# Editing a minibinder against a Roadblock/LAMTOR2 domain

The target is a Roadblock/LAMTOR2 domain-containing protein. All structures and binding effects here are model predictions, and experiments might show otherwise.

Target sequence: MSVDGFAFTSELPGSTEERRVSATAAAMLALGEQTANEFEHGGLERVFVEGADGYTIVTSAGPEAVLAAIAGKDAKLGLIFLQMGRTAESVKEAMA

Starting binder: MRIEVYVGANSIVFFFFEDDGSYLVIYIILFGKKNSKFLEKLKERFEKASSKGDDNILEEFLEIFSKFLQ

Predicted structure:
């Protein structure tokens, strides 16, 4: 699949949105970790939320980074899980 | 496919838009004292590398990210 266009900007459209996503992702991870521990699922791998029109997936990437993916209903979930896993591992290694 | 990259105060955000209307947004959220300096270096690198393949941009980010932290 080819890239039809690429754009870079130094300003995120809304700093409030960045803070909201960060807080939401942290809360999801904290509850996910508590849940995995309580029910003896082992180490948390990811938190996956499915809504009627989309998905949110959150995972940690080491102690100083978090990845959050937000996708529409038609997203290729298998590819997203794979890419997030690779990204999280690489970020964790780079920050180790 | 269209890719947009934004650098925020403590995150890097990738927007991926497909021709069929599907989308994916990835936030890489960084904590810690070094995040702003690291983000400024990434901003400079992305400004220089303005065109890449869709599968390669996340892998390129991982390579760049690894080099700056090692």
């Amino acid at each position: 699949m080819s890239v039809d266009g690429f754009a870079f900007t130094s300003e995120l459209p809304g700093s409030t949105e960045e803070r909201r996503v960060s807080a939401t992702a942290a809360a999801m991870l904290a509850l996910g970790e508590q849940t995995a521990n309580e029910f003896e699922h082992g180490g948390l791998e990811r938190v996956f939320v499915e809504g009627a029109d989309g998905y949110t997936i959150v995972t940690s990437a080491g102690p100083e980074a978090v990845l959050a993916a937000i996708a529409g209903k038609d997203a290729k979930l298998g590819l997203i899980f794979l890419q997030m896993g690779r990204t999280a591992e690489s970020v964790k290694e780079a920050m180790a | 496919m269209r890719i947009e990259v934004y650098v925020g105060a403590n995150s890097i955000v990738f927007f991926f838009f497909e021709d069929d209307g599907s989308y994916l947004v990835i936030y890489i959220i960084l904590f810690g004292k070094k995040n702003s300096k690291f983000l400024e270096k990434l901003k400079e690198r992305f400004e220089k590398a303005s065109s890449k393949g869709d599968d390669n941009i996340l892998e390129e980010f991982l390579e760049i990210f690894s080099k700056f932290l090692q």

The 70-residue binder pairs strand 1 with target G5–T9 and strand 3 with target V66–G72. Its helix 1 rests on target F8, and helix 2 lies along the target helix spanning Q83–M95. Each mutant is made from the best design so far, the incumbent, and compared with it. Edited residues are always the binder's.

## S11→M, E47→Y

S11 in strand 2 hydrogen-bonds to target E18, and E47 in helix 1 contacts target F8. Do these edits improve predicted binding, or are they a liability?

Prediction: Neither; they are about neutral. M11 trades hydrogen bonds for packing on target E18 and V21, perhaps an even exchange. Y47 still meets target F8.

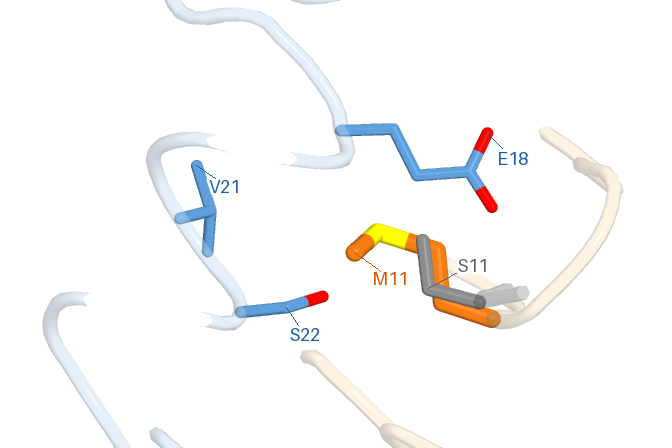
S11→M beside target E18, V21 and S22, with the old side chain gray, the new one orange and target residues blue. The close-ups each come from a single predicted structure, whose polar contacts are dashed; the text follows the consensus of the predictions, so the two can differ.

## I29→F, A49→L, I57→D

I29 in strand 3 packs on target S22 and V66. Helical A49 grazes target F6, while I57 packs on it. Is predicted binding diminished?

Prediction: No, it is essentially undiminished. The pose shifts, and F29 covers target E18, V21 and S22, possibly offsetting the departure of L49 and D57 from the interface.

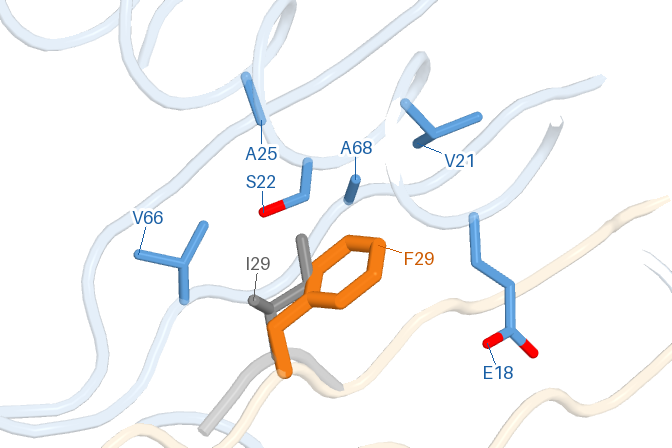
I29→F among target E18, V21, S22 and V66.

## I3→Q, Y27→R, E59→Q

I3 in strand 1 packs on target V3 and F6. Y27 in strand 3 contacts target E17, V21 and I70, while E59 has no steady partner. Is this mutant a stronger predicted binder?

Prediction: No, roughly equivalent. Q3 disengages and the pose shifts. R27 keeps target V21 and its backbone pairing, which may suffice here.

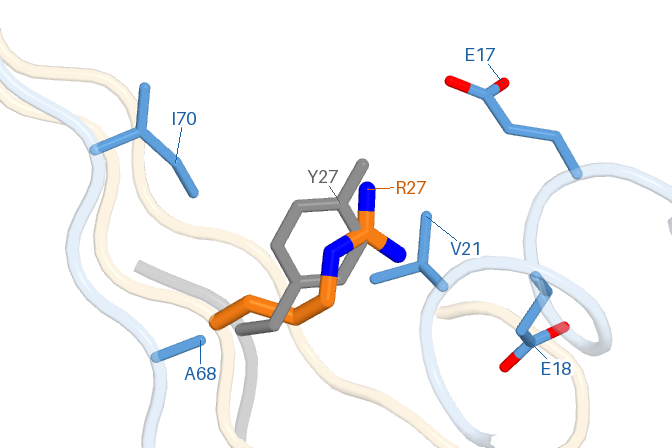
Y27→R near target E17, V21 and I70.

## Y6→M, L24→E, E47→N

Y6 in strand 1 packs on target T9, L12 and P13, L24 in strand 3 on target I80, and E47 on target F8. Do the edits help or hinder predicted binding?

Prediction: They hinder it. In a shifted pose, M6 only brushes the target, E24 makes only a backbone bond and N47 lets go. Lost nonpolar packing is the likely cost.

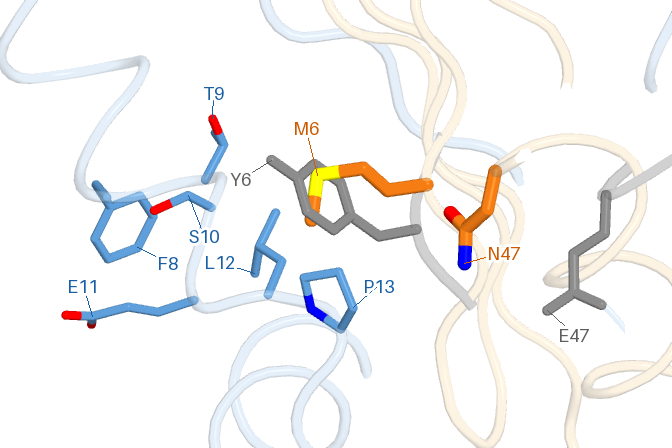
Y6→M and E47→N along target F8–P13.

## I3→L, E18→Q, F46→A

I3 packs on target V3 and F6, binder E18 grazes target M1, and F46 in helix 1 packs on target F8. Does predicted binding suffer?

Prediction: No, it holds about level. None of the replacements keeps a steady contact, suggesting that this design depends little on those positions.

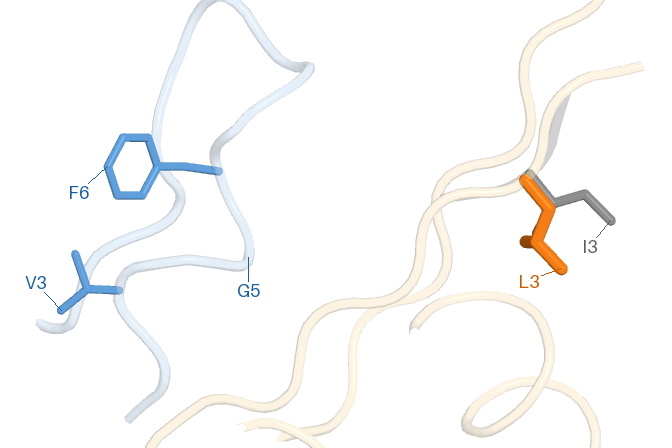
I3→L beside target V3, G5 and F6.

## R2→K, I29→V, A49→F

R2 skims target G5, I29 packs on target S22 and V66, and A49 skims target F6. Is this mutant predicted to outbind the incumbent?

Prediction: No, they are comparable. K2 changes little. V29 loses packing on target V66 while F49 gains it on target F6, and these may cancel.

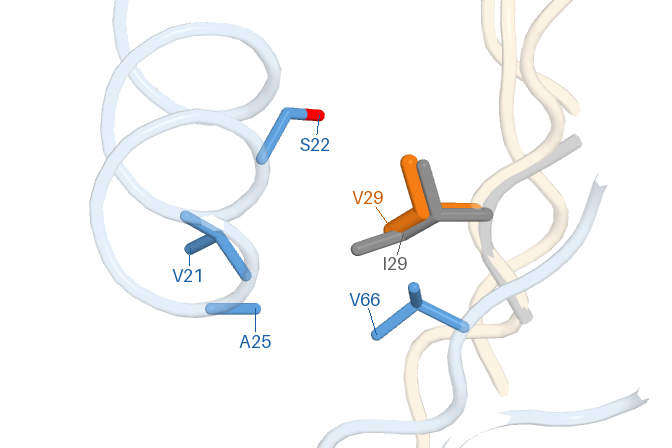
I29→V near target S22 and V66.

## L24→Y, N35→F, S66→K

L24 packs on target I80, N35 in helix 1 has no steady partner, and S66 in helix 2 grazes target A94. Do the edits improve predicted binding, or are they a liability?

Prediction: They improve it greatly, and this mutant becomes the incumbent. The pose shifts: Y24 spans target A71 and I80, F35 reaches target E64 and M95, and K66 packs on target A94. Aromatic coverage near both ends of strand 3 probably helps, though no edit is isolated.

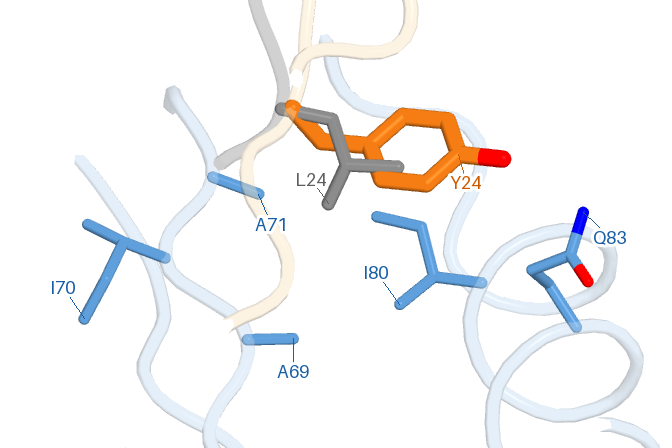
L24→Y beside target A71, I80 and Q83.

## L30→K, L69→F

L30, ending strand 3, brushes target E64 and A65. L69 in helix 2 packs on target A94 and M95. Is predicted binding diminished?

Prediction: Yes, diminished. K30 forms a salt bridge with target E64, but F69 disengages and the pose shifts. An exposed ion pair may not repay lost hydrophobic packing.

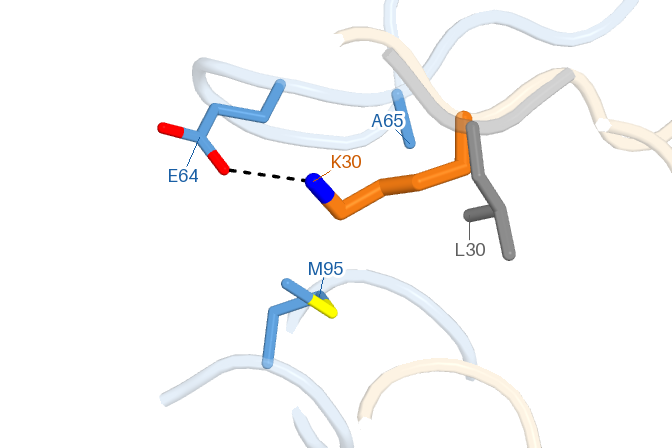
L30→K near target E64, A65 and M95.

## Y6→H, Y27→Q, L62→M

Y6 packs on target L12, Y27 on target V21 and I70, and L62 in helix 2 on target S90. Is this a stronger predicted binder?

Prediction: No, weaker. M62 adds target V91, but H6 moves to target E11 and Q27 keeps only backbone pairing. The polar replacements probably cover the nonpolar surface less well.

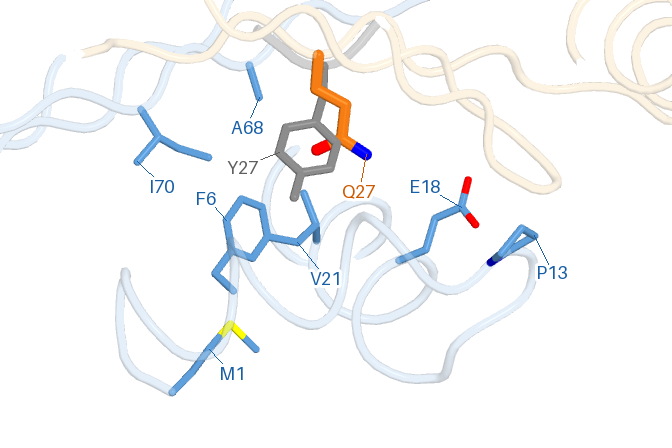
Y27→Q near target V21, A68 and I70.

## D20→Q, F31→Y, K43→V

Loop residue F31 packs on target E64 and V66. Neither loop residue D20 nor helical K43 has a steady partner. Do the edits help or hinder predicted binding?

Prediction: They hinder it severely. Y31 adds a hydrogen bond to the backbone of target S22, V43 meets target S10, and Q20 stays free. These contacts do not explain the drop.

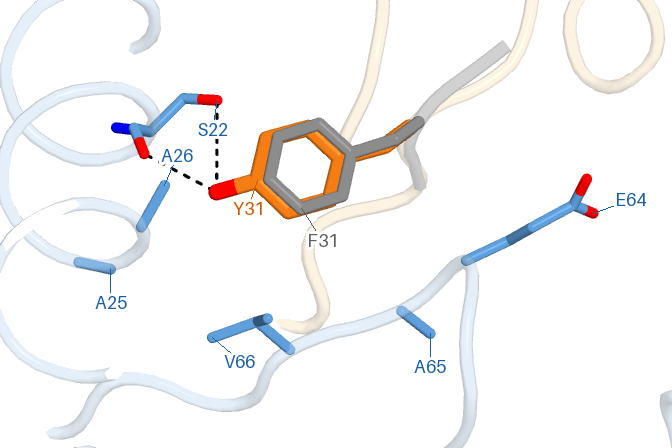
F31→Y among target S22, A26, E64 and V66.

## I29→L, L30→P, F46→W

I29 packs on target S22, L30 brushes target E64 and A65, and F46 now lacks a steady contact. Is predicted binding diminished?

Prediction: No, it is enhanced, making this the incumbent. In a shifted pose, L29 spans target V21, S22 and V66, P30 grazes target E64, and W46 reaches target F8. Binder F31 gains target A26 and A65. Broader hydrophobic packing is a plausible shared cause.

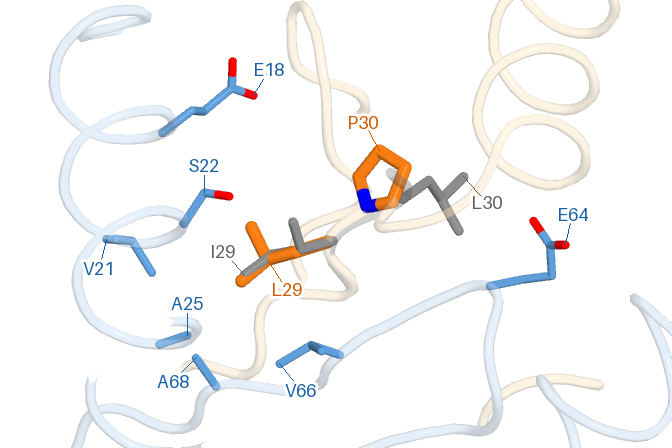
I29→L and L30→P near target V21, S22, E64 and V66.

## V7→Y, S11→Y, V25→H

V7 packs on target F8, S11 hydrogen-bonds to target E18, and V25 pairs with the backbone of target I70. Is this mutant predicted to bind more strongly?

Prediction: No, far more weakly. Y7 spreads over target F8–S10 and H25 stays paired. Y11 merely packs on target E18, which also loses backbone bonds from binder A9 and N10. Bulky rings may unsettle that turn.

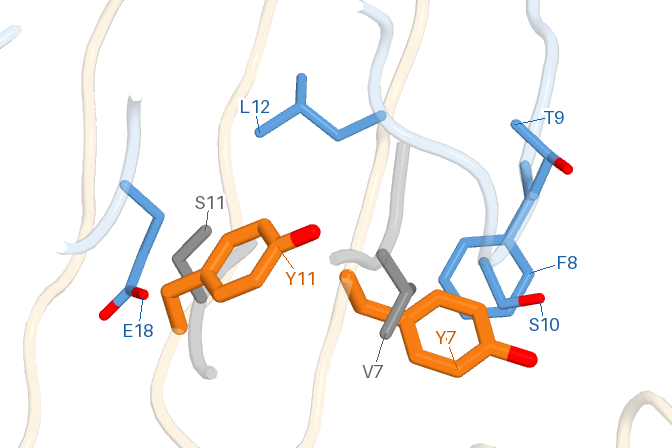
V7→Y and S11→Y near target F8, T9, S10 and E18.

## Y24→F, L29→M

Y24 packs on target A71 and I80, and L29 on target V21, S22 and V66. Are these edits a predicted gain or a liability?

Prediction: A liability. F24 adds target L79 and Q83, and M29 adds target A68. However, binder V7 loses target F8 and binder F31 loses target A26, so the local gains may cost fit elsewhere.

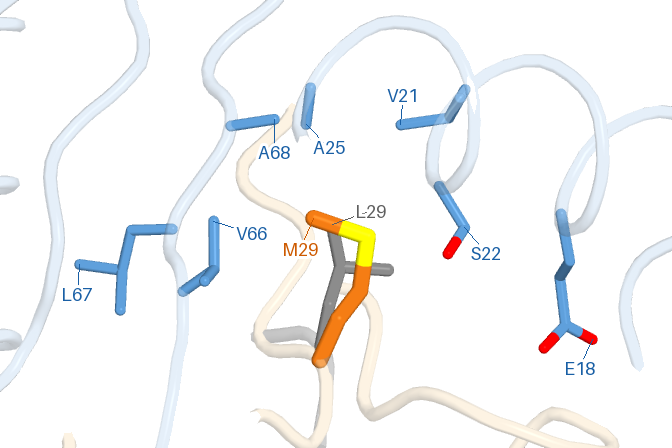
L29→M among target V21, S22, V66 and A68.

## I3→V, A9→K, G32→S

I3 packs on target F6. In the loops, A9 and G32 make backbone bonds to target E18 and E64, respectively. Does predicted binding suffer?

Prediction: Yes, it weakens. V3 moves to target V3, and K9 keeps its bond. S32 bonds to target E64 through its side chain, while binder K33–F35 lose their backbone bonds there. Glycine may suit this turn better.

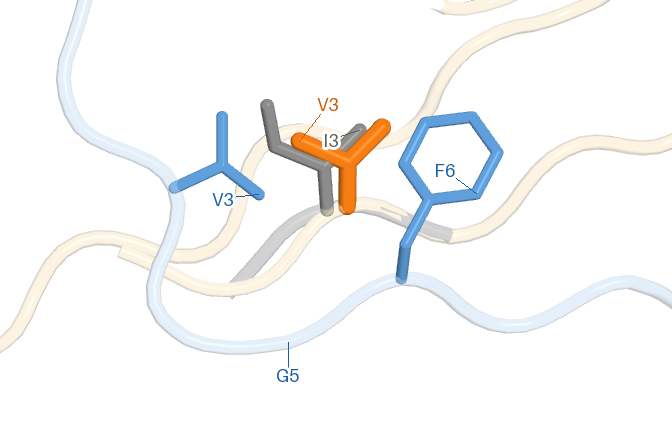
I3→V beside target V3, G5 and F6.

## Y27→F, I28→F

In strand 3, Y27 packs on target V21 and I70, and I28 on target L67, T87 and V91. Is this a stronger predicted binder?

Prediction: No, much weaker. Both rings keep those partners, though binder F16 and I26 lose target Q83. Crowding by F28 or the missing hydroxyl at 27 could matter, but the contacts do not settle it.

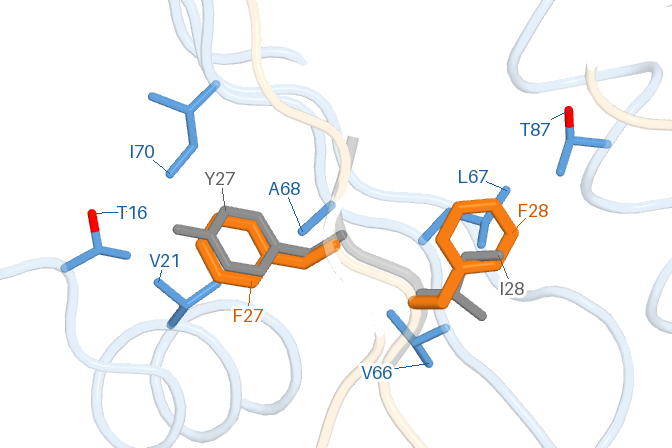
Y27→F and I28→F near target V21, L67, I70 and T87.

## G8→L, A9→P

G8, ending strand 1, skims target L12 and E18, and A9's backbone bonds to target E18. Do the edits improve predicted binding, or are they a liability?

Prediction: They improve it, and this mutant becomes the incumbent. L8 packs on target T9, E11, L12 and E18, while P9 trades the bond for contact with target S10. Leucine probably fills vacant space, and proline may stiffen the turn.

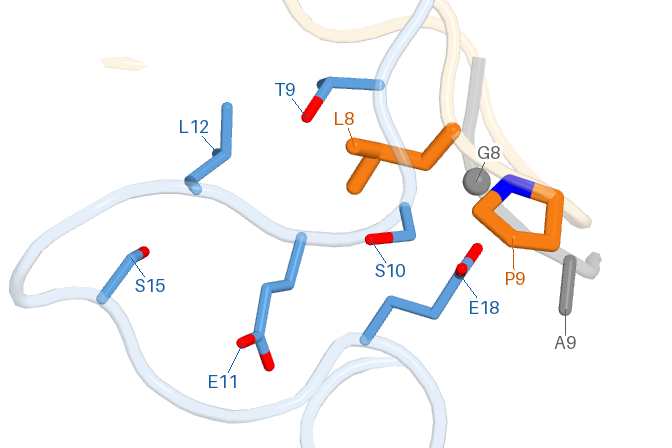
G8→L and A9→P beside target T9–L12 and E18.

## V5→A, V25→E, G32→S

V5 in strand 1 packs on target V3 and F6. V25 and G32 bond to the backbones of target I70 and E64, respectively. Is predicted binding diminished?

Prediction: Yes, sharply. A5 loses its packing, E25 stays paired, and S32 adds a hydrogen bond to target E64. Uncovering target F6 and placing a charge beside target I70 are both plausible costs.

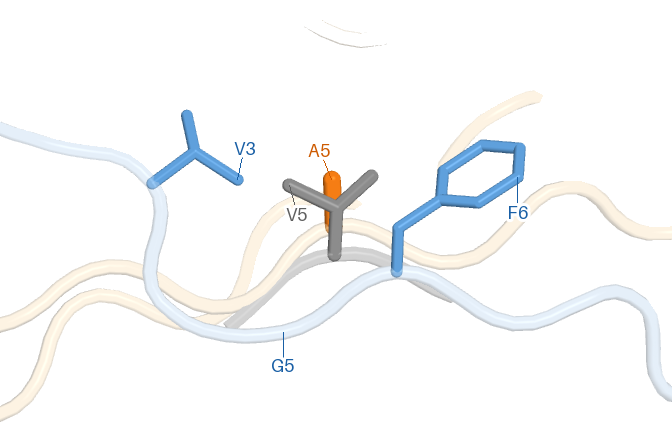
V5→A beside target V3, G5 and F6.

## L8→F, D20→Y, S22→Q

L8 packs on target T9, E11, L12 and E18. D20 now forms a salt bridge with target K76, which S22 in strand 3 grazes. Is this mutant predicted to outbind the incumbent?

Prediction: No, it is far weaker. F8 keeps leucine's partners, Y20 loses the bridge and Q22 skims target D74. The lost charge pair or crowding at position 8 may contribute.

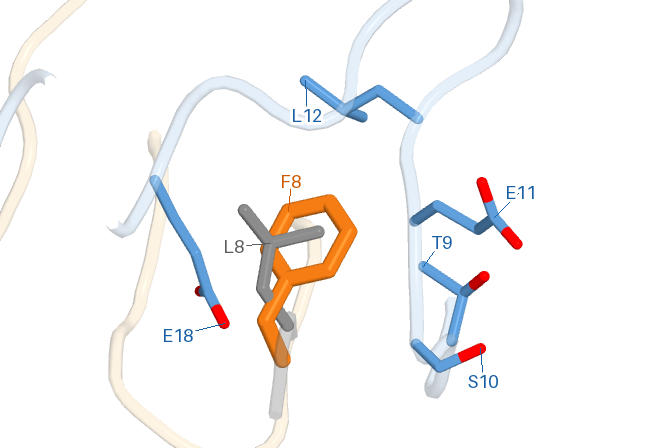
L8→F beside target T9–L12 and E18.

## What the predictions favor

The best design carries G8→L, A9→P, L24→Y, I29→L, L30→P, N35→F, F46→W and S66→K. Its interface is confidently modelled, and its predicted binding is far better than the starting design's.

Final binder: MRIEVYVLPNSIVFFFFEDDGSYYVIYILPFGKKFSKFLEKLKERWEKASSKGDDNILEEFLEIFKKFLQ

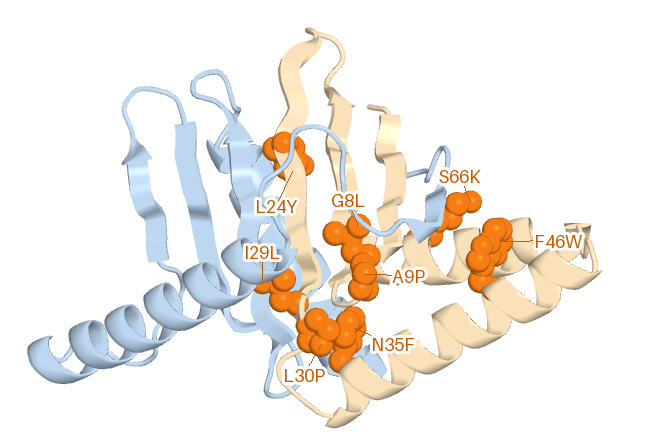
The final complex, with the target pale blue, the binder pale orange and changed side chains as orange spheres.

Because edits came in groups, individual preferences remain inferences. The predictions favor backbone pairing with target D4–T9 and E64–I70, surrounded by well-fitted nonpolar side chains. Binder V5, V7, W46 and helix 2 cover target F6 and F8, while Y6 and L8 meet target L12. Along strand 3, the preferred set is tyrosine at 24 and 27, valine at 25, isoleucine at 28 and leucine at 29, against target residues including I80, I70, L67 and V21. Binder F31 and F35 extend that coverage to target A26 and M95.

At the edges, the predictions favor keeping binder S11 for target E18, D20 for target K76, and G32 in the turn at target E64. They disfavor polar replacements at binder positions 24 and 25, shrinking V5, and larger rings at 7, 8 or 28. Extra contacts alone do not ensure stronger predicted binding.